Design review of a nanobody against a Bacillales DUF2680 domain-containing protein

Target sequence: MKAPVKKFFLTSILMMSFTPIGYANNVIQQHANGEEGQLVYHVKYDYDAICKVLGITQDVYDQYWKEGLSIVDMAKREGIDQREIINYFVTFHYQEMQKWRKKGAMNEHHYFDLVYDLKDEITDFIERNPNKE

Starting nanobody: QVQLQESGGGLVQAGGSLRLSCAASGSIDGIRSTGWYRQAPGKEREFVAAITRSDGTRYRDSVKGRFTISRDNAKNTVYLQMNSLKPEDTAVYYCAALARRPFGLILYWGQGTQVTVSS

Folding the sequences together gives this model.
């Protein structure tokens, strides 16, 4: 089991964004009758940046993850306030959403729908570790 | 994948009413809002109305008071009641569903239904 842990965890969060299926999805969308969706927004997390906020290296992150620690658990172990973790993710999503709005993929209605649930989705992500029993 | 099936379009005289239906099927648990857009010949597709999971509604200003969007969760169907129709409401009406996935949004479209309002 030497697959990059970053890619594995990222796949569990952004599965449809990071496989070769991304190109296949574009091709399928061209050839399908219209049942395929259009991407309005998606995010690829930057784990080097996440590690920087946690004050740890990638190797330490990978070890904590194998031990079943969520990102919140890692922050607690490293003495990082959970609010700083939430702030990082909220800011990251805000910046990414502006890119999608500028290119016209996300309209005002899509933006409000995403923002409505965003904090809850971030909270679920940073509190979860599939390795935890 | 989400499939949307519109129905209820047709020809109606000005001042009349129509009710559009949009039945959703497939992986519908992720749908957070469903709405209607319309496109008249030679014009860009424009927003008409939308309803969220929590029954929040939004309307284009030109249809407020005349159009009502509603949802029947048992049938996974969204309705657009269109009253006091005007010739300028003539368009193909498209159902659109915005589906959430972890940290992403996907927009699905129906095939459209024609609404024609004669003077």
């Amino acid at each position: 089991m030497k697959a990059p842990v970053k890619k594995f965890f990222l796949t569990s969060i952004l599965m449809m964004s990071f496989t070769p299926i991304g190109y296949a999805n574009n091709v399928i969308q061209q050839h399908a009758n219209g049942e395929e969706g259009q991407l309005v927004y998606h995010v690829k997390y930057d784990y080097d940046a996440i590690c920087k906020v946690l004050g740890i290296t990638q190797d330490v992150y990978d070890q904590y993850w194998k031990e079943g620690l969520s990102i919140v658990d890692m922050a607690k172990r490293e003495g990082i306030d959970q609010r700083e973790i939430i702030n990082y993710f909220v800011t990251f999503h805000y910046q990414e959403m502006q890119k999608w709005r500028k290119k016209g993929a996300m309209n005002e209605h899509h933006y409000f729908d995403l923002v409505y649930d965003l904090k809850d989705e971030i909270t679920d992500f940073i509190e979860r570790n599939p390795n935890k029993e | 994948q989400v499939q949307l099936q519109e129905s209820g379009g047709g020809l109606v005289q000005a001042g009349g009413s129509l009710r559009l239906s949009c039945a959703a099927s497939g992986s519908i648990d992720g749908i957070r809002s469903t709405g209607w857009y319309r496109q008249a010949p030679g014009k860009e597709r424009e927003f008409v109305a939308a309803i969220t999971r929590s029954d929040g509604t939004r309307y284009r200003d030109s249809v407020k008071g005349r159009f009502t969007i509603s949802r029947d969760n048992a049938k996974n169907t969204v309705y657009l009641q269109m009253n006091s129709l005007k010739p300028e409401d003539t368009a193909v009406y498209y159902c659109a569903a915005l589906a959430r996935r972890p940290f992403g949004l996907i927009l699905y479209w129906g095939q459209g239904t024609q609404v024609t309002v004669s003077s």

The site combines a target strand (Q38 to H42) with a helical face running from H109 to F125. The nanobody's CDR3 pairs with the strand backbone to backbone, while its R32 and R100 form salt bridges with target D117 and E121. Numbering is sequential along each chain, not an antibody scheme.

Structures and outcomes alike come from computation, and none has been measured. Each round makes substitutions in the baseline, the best nanobody so far.

Round 1 introduces R32→H/G104→S, and the design ranks better. In CDR1, position 32 trades its salt bridge for packing against target L114 and D117 and a hydrogen bond to the D113 backbone. In CDR3, serine adds a hydrogen bond to target H42, which glycine only grazed. Binder R58 also gains a salt bridge with target D113. Either substitution could be responsible, and both enter the baseline.

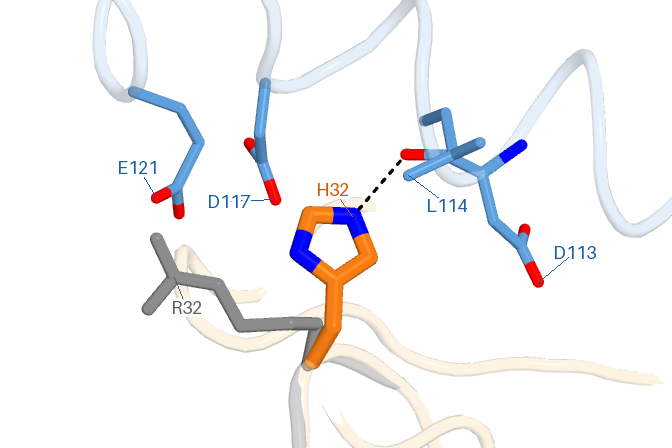
R32→H beside target D113, L114, D117 and E121, with the old side chain in gray laid onto the new pose, the new one in orange and target residues in blue. The close-ups each come from a single predicted structure, whose polar contacts are dashed; some don't hold up in repeat predictions, and the text doesn't count them.

Round 2 tries F103→L, which leaves the ranking about level. Both CDR3 residues make backbone hydrogen bonds with target H42 and V43, and leucine adds packing against V43 and Y45. Backbone bonds need no aromatic ring, which may explain the tolerance. The baseline keeps F103.

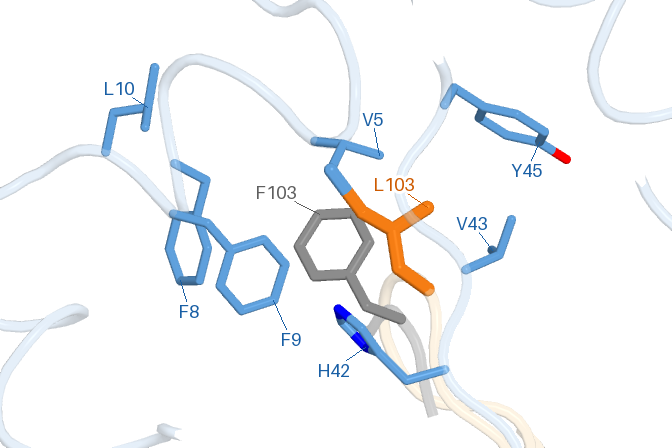
F103→L near target H42, V43 and Y45.

In round 3, T52→V makes no appreciable difference. Threonine and valine are similar in shape, and both rest against target D113 and Y116, although the pose shifts. This CDR2 hydroxyl therefore seems dispensable. The substitution is not adopted.

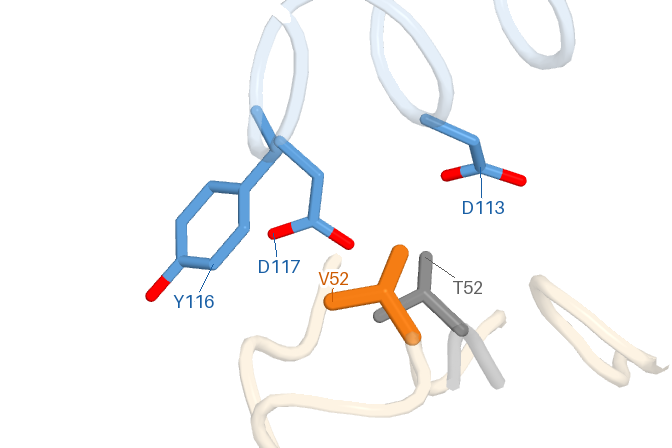
T52→V beside target D113, Y116 and D117.

With R58→N, round 4 ranks about the same as the baseline. The CDR2 arginine hydrogen-bonds to target H109, lies against H109 and F112, and forms a salt bridge with D113, whereas asparagine holds no lasting contact. The contacts do not explain why losing so much costs so little. R58 stays.

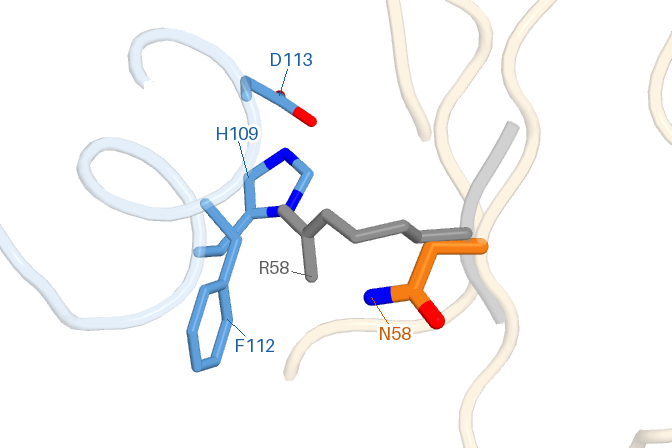
R58→N with target H109, F112 and D113.

Round 5 tests S33→K, which is expected to reduce affinity sharply. The small CDR1 serine sits against target D113 and hydrogen-bonds to it. With lysine, the nanobody cannot be placed reliably. A long side chain may fit poorly here despite its complementary charge, and the baseline retains serine.

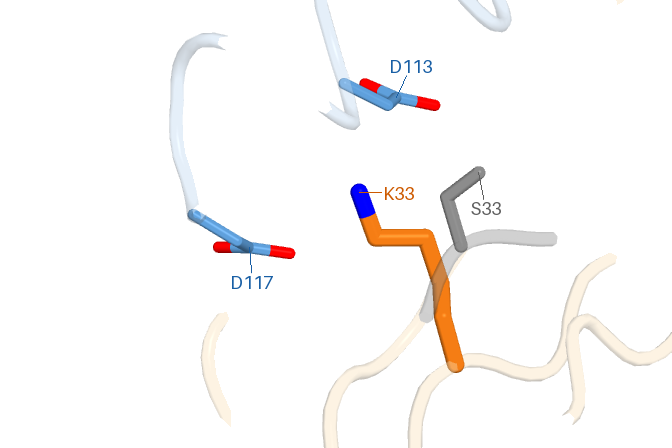
S33→K near target D113 and D117.

Round 6 combines R58→N/F103→L, and the ranking hardly moves. Asparagine now keeps a hydrogen bond to target H109, while leucine preserves the backbone bonds and touches target F9 and V43. The substitutions appear as tolerable together as apart, and neither is carried forward.

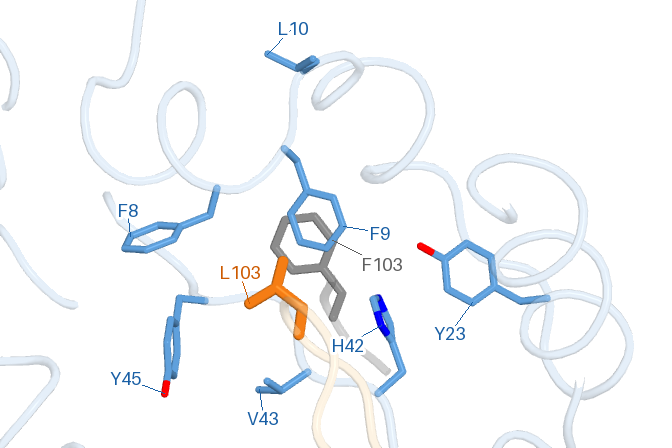
F103→L in the paired variant, near target F9, H42, V43 and Y45.

I106→Y, in round 7, is expected to enhance affinity. Isoleucine at this CDR3 position contacts target G37 and L39, and tyrosine reaches Q38 as well. The pose shifts, and binder L105 loses its packing against target V40. The broad ring plausibly covers this end of the strand more fully. Y106 joins the baseline.

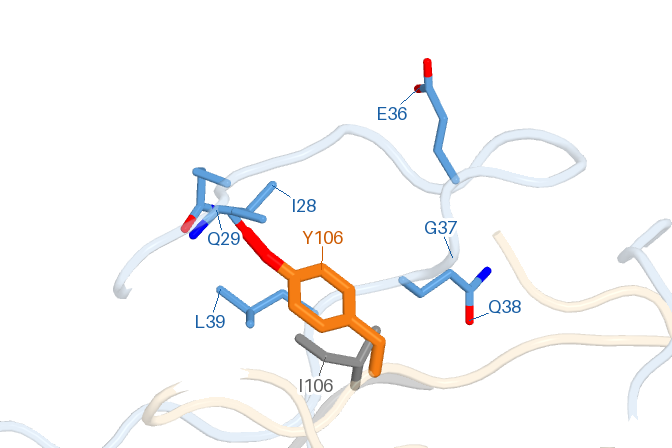
I106→Y along target G37, Q38 and L39.

Round 8 makes F103→N/S104→R, with little change in rank. In a shifted pose, asparagine retains backbone pairing and packing with target V43 but loses the bond to H42. Arginine replaces serine's hydrogen bond to target H42 with packing against L39 and H42. Gains and losses may cancel, and the baseline stands.

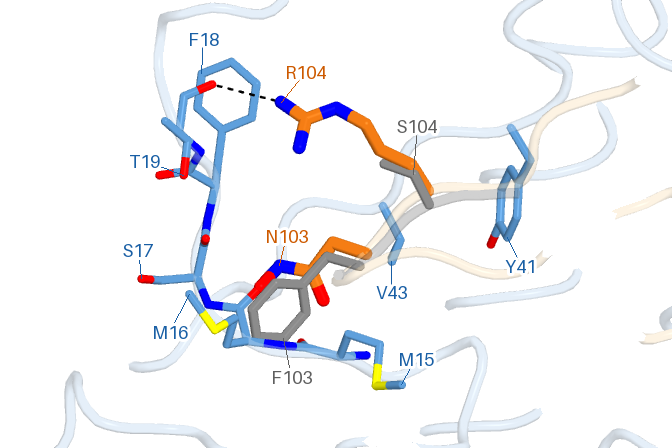
F103→N/S104→R near target Y41 and V43, with the old binder laid onto the new pose.

Round 9 pairs S33→K/T34→I and ranks far worse. Lysine forms a salt bridge with target D113 in place of serine's hydrogen bond and packing, while neither residue at CDR1 position 34 engages the target consistently. The pose shifts, separating binder L98 from target V40 and binder Y106 from target Q38. Since lysine alone also ranks far worse, it is the likelier cause, and the salt bridge seems a poor exchange for serine's close fit. Both substitutions are dropped.

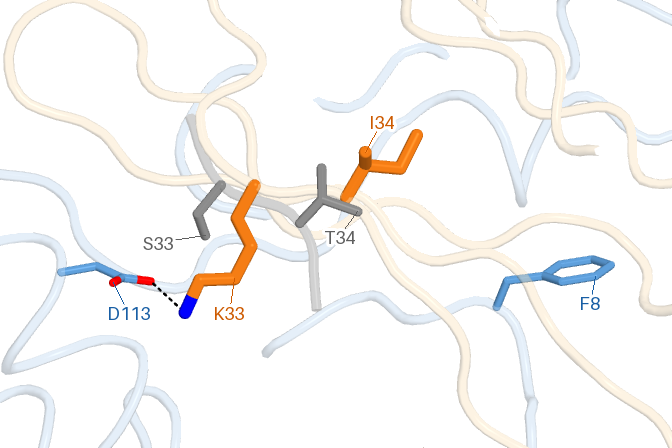
S33→K/T34→I with target F8 and D113.

In round 10, H32→I/R58→D/L105→V ranks better. Isoleucine gives up contacts with target D113 and D117 for a hydrophobic one with L114. Aspartate keeps only a hydrogen bond to target H109. In CDR3, valine preserves backbone pairing with target V40 and Y41 and packing against Y41 and L114. The hydrophobic match at 32 and valine's preference for strands could both help, but the pose shifts and no substitution is isolated. All three pass into the baseline.

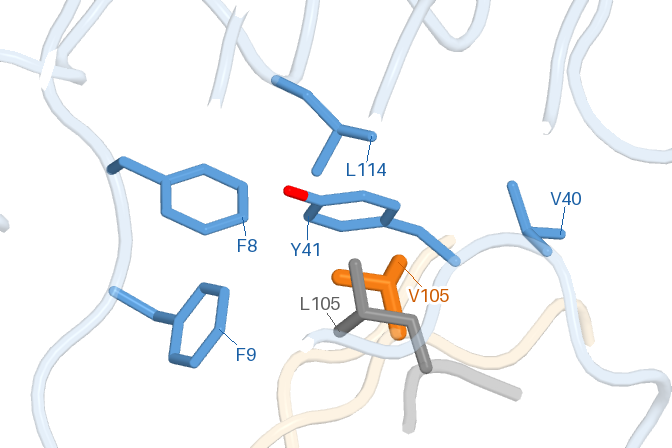
L105→V beside target V40, Y41 and L114.

Round 11 tries Y106→S, and a large loss of affinity is expected. Serine still touches target G37 but no longer reaches Q38 or L39, and binder S104 loses its hydrogen bond to target H42. This supports the inference that position 106 needs bulk to cover the strand. Tyrosine remains.

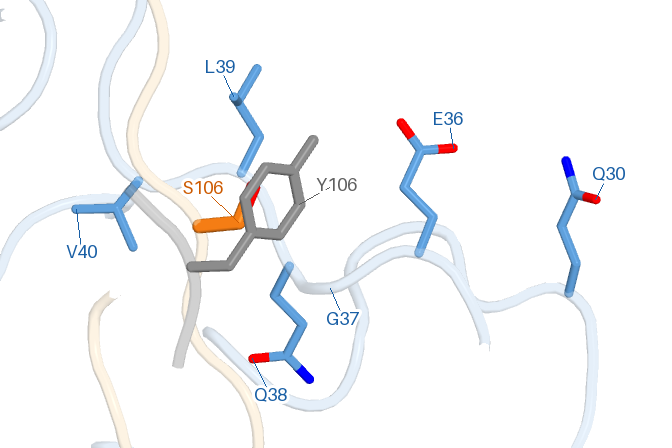
Y106→S along target G37, Q38 and L39.

Round 12 brings L98→Y/R100→F/F103→A, and the design ranks far worse. Tyrosine keeps leucine's contacts with target V40 and H110. Phenylalanine exchanges the salt bridge with target E121 for packing against L118 and E121, and alanine retains backbone pairing with target V43 but stops packing against it. The pose shifts, breaking hydrogen bonds from binder S33, Y37 and D58 to target D113, N107 and H109, respectively. These CDR3 changes seem to unsettle the wider interface, though none can be blamed alone, and none is kept.

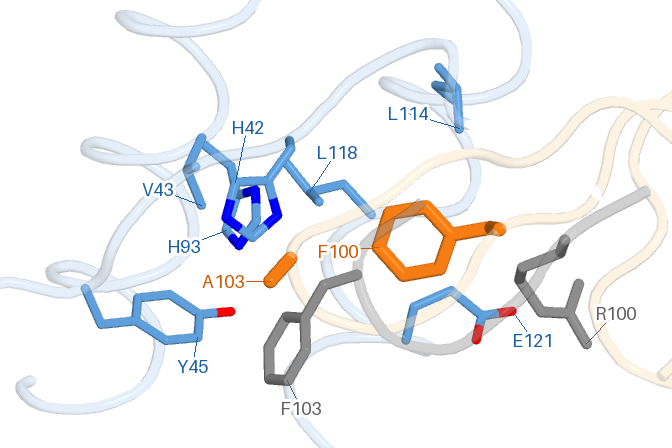
R100→F/F103→A with target V43, Y45, L118 and E121.

Y108→K leaves round 13 roughly even with the baseline. The CDR3 tyrosine lies along target loop residues E35 to G37 and hydrogen-bonds to the E36 backbone. Lysine touches only target G37 and forms no salt bridge with the nearby glutamates. The ring's extra contacts apparently contribute little, but Y108 stays.

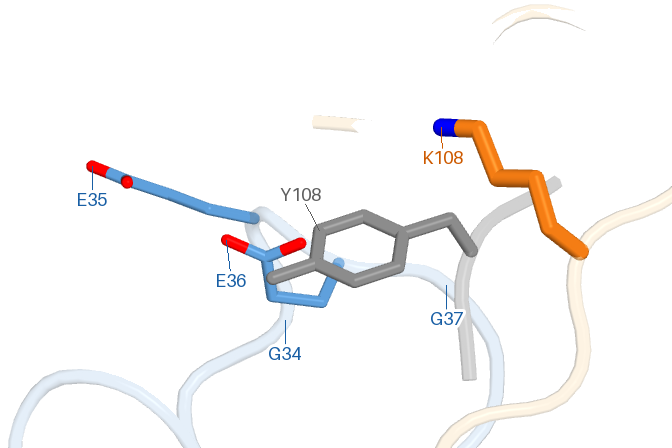
Y108→K beside target E35, E36 and G37.

Round 14 tests R100→I/F103→I, a pair expected to reduce affinity. I100 packs against target L114 and E121 without the salt bridge. I103 keeps the backbone bonds but moves its packing from target V43 and Y45 to F18 and H42. Gains elsewhere, including a salt bridge from binder R53 to target D117, do not compensate. Because position 103 tolerates other residues, the lost charge at 100 is the likelier cause, though it is not tested alone. The baseline is unchanged.

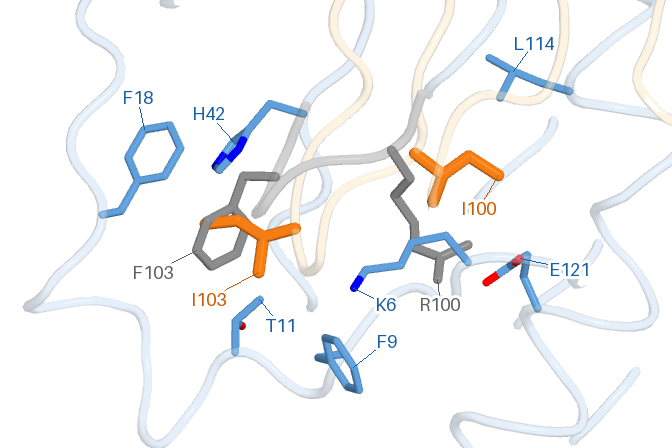
R100→I/F103→I with target F18, H42, L114 and E121.

Round 15 makes T52→N, which ranks better. Threonine only brushes target D113 in this baseline, whereas asparagine settles against Y116. Binder I32 gains packing and binder R53 a salt bridge with target D117, and binder L98 reaches target L114. Valine makes no difference in an earlier baseline, so the longer, polar amide may be what seats CDR2 against the helix. N52 is retained.

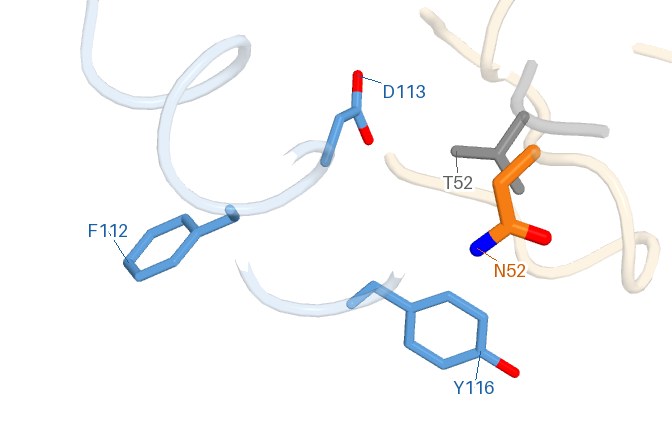
T52→N beside target F112, D113 and Y116.

The best design overall carries R32→I/T52→N/R58→D/G104→S/L105→V/I106→Y. It ranks far better than the start, and its interface is predicted with confidence.

Final nanobody: QVQLQESGGGLVQAGGSLRLSCAASGSIDGIISTGWYRQAPGKEREFVAAINRSDGTDYRDSVKGRFTISRDNAKNTVYLQMNSLKPEDTAVYYCAALARRPFSVYLYWGQGTQVTVSS

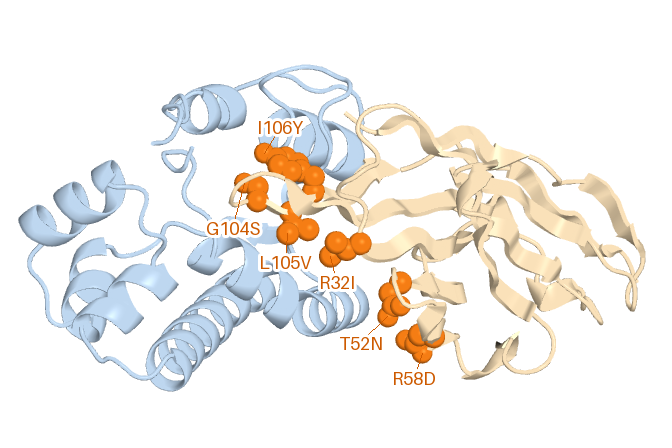
The final complex, with the target in pale blue, the nanobody in pale orange and side chains that differ from the start as orange spheres.

The predictions favor a binder that holds both the strand and the helical face. Along the strand, binder positions 103, 105 and 107 supply backbone pairing with the target between Q38 and V43. The clearest side-chain preference is for a large residue at 106, where tyrosine ranks above isoleucine and far above serine. S104 and V105 suit this stretch, and a hydrophobic I32 suits target L114, although each enters alongside other substitutions.

On the helical face, the predictions favor a small hydrogen-bonding residue at binder position 33 for target D113, asparagine at 52 for target Y116, and probably arginine at 100 for the acidic target pair D117 and E121. Binder positions 58 and 108 and the side chain at 103 allow more freedom. The changes to avoid are lysine at 33, shrinking 106 to serine and, less certainly, replacing the charge at 100 with a hydrophobic side chain.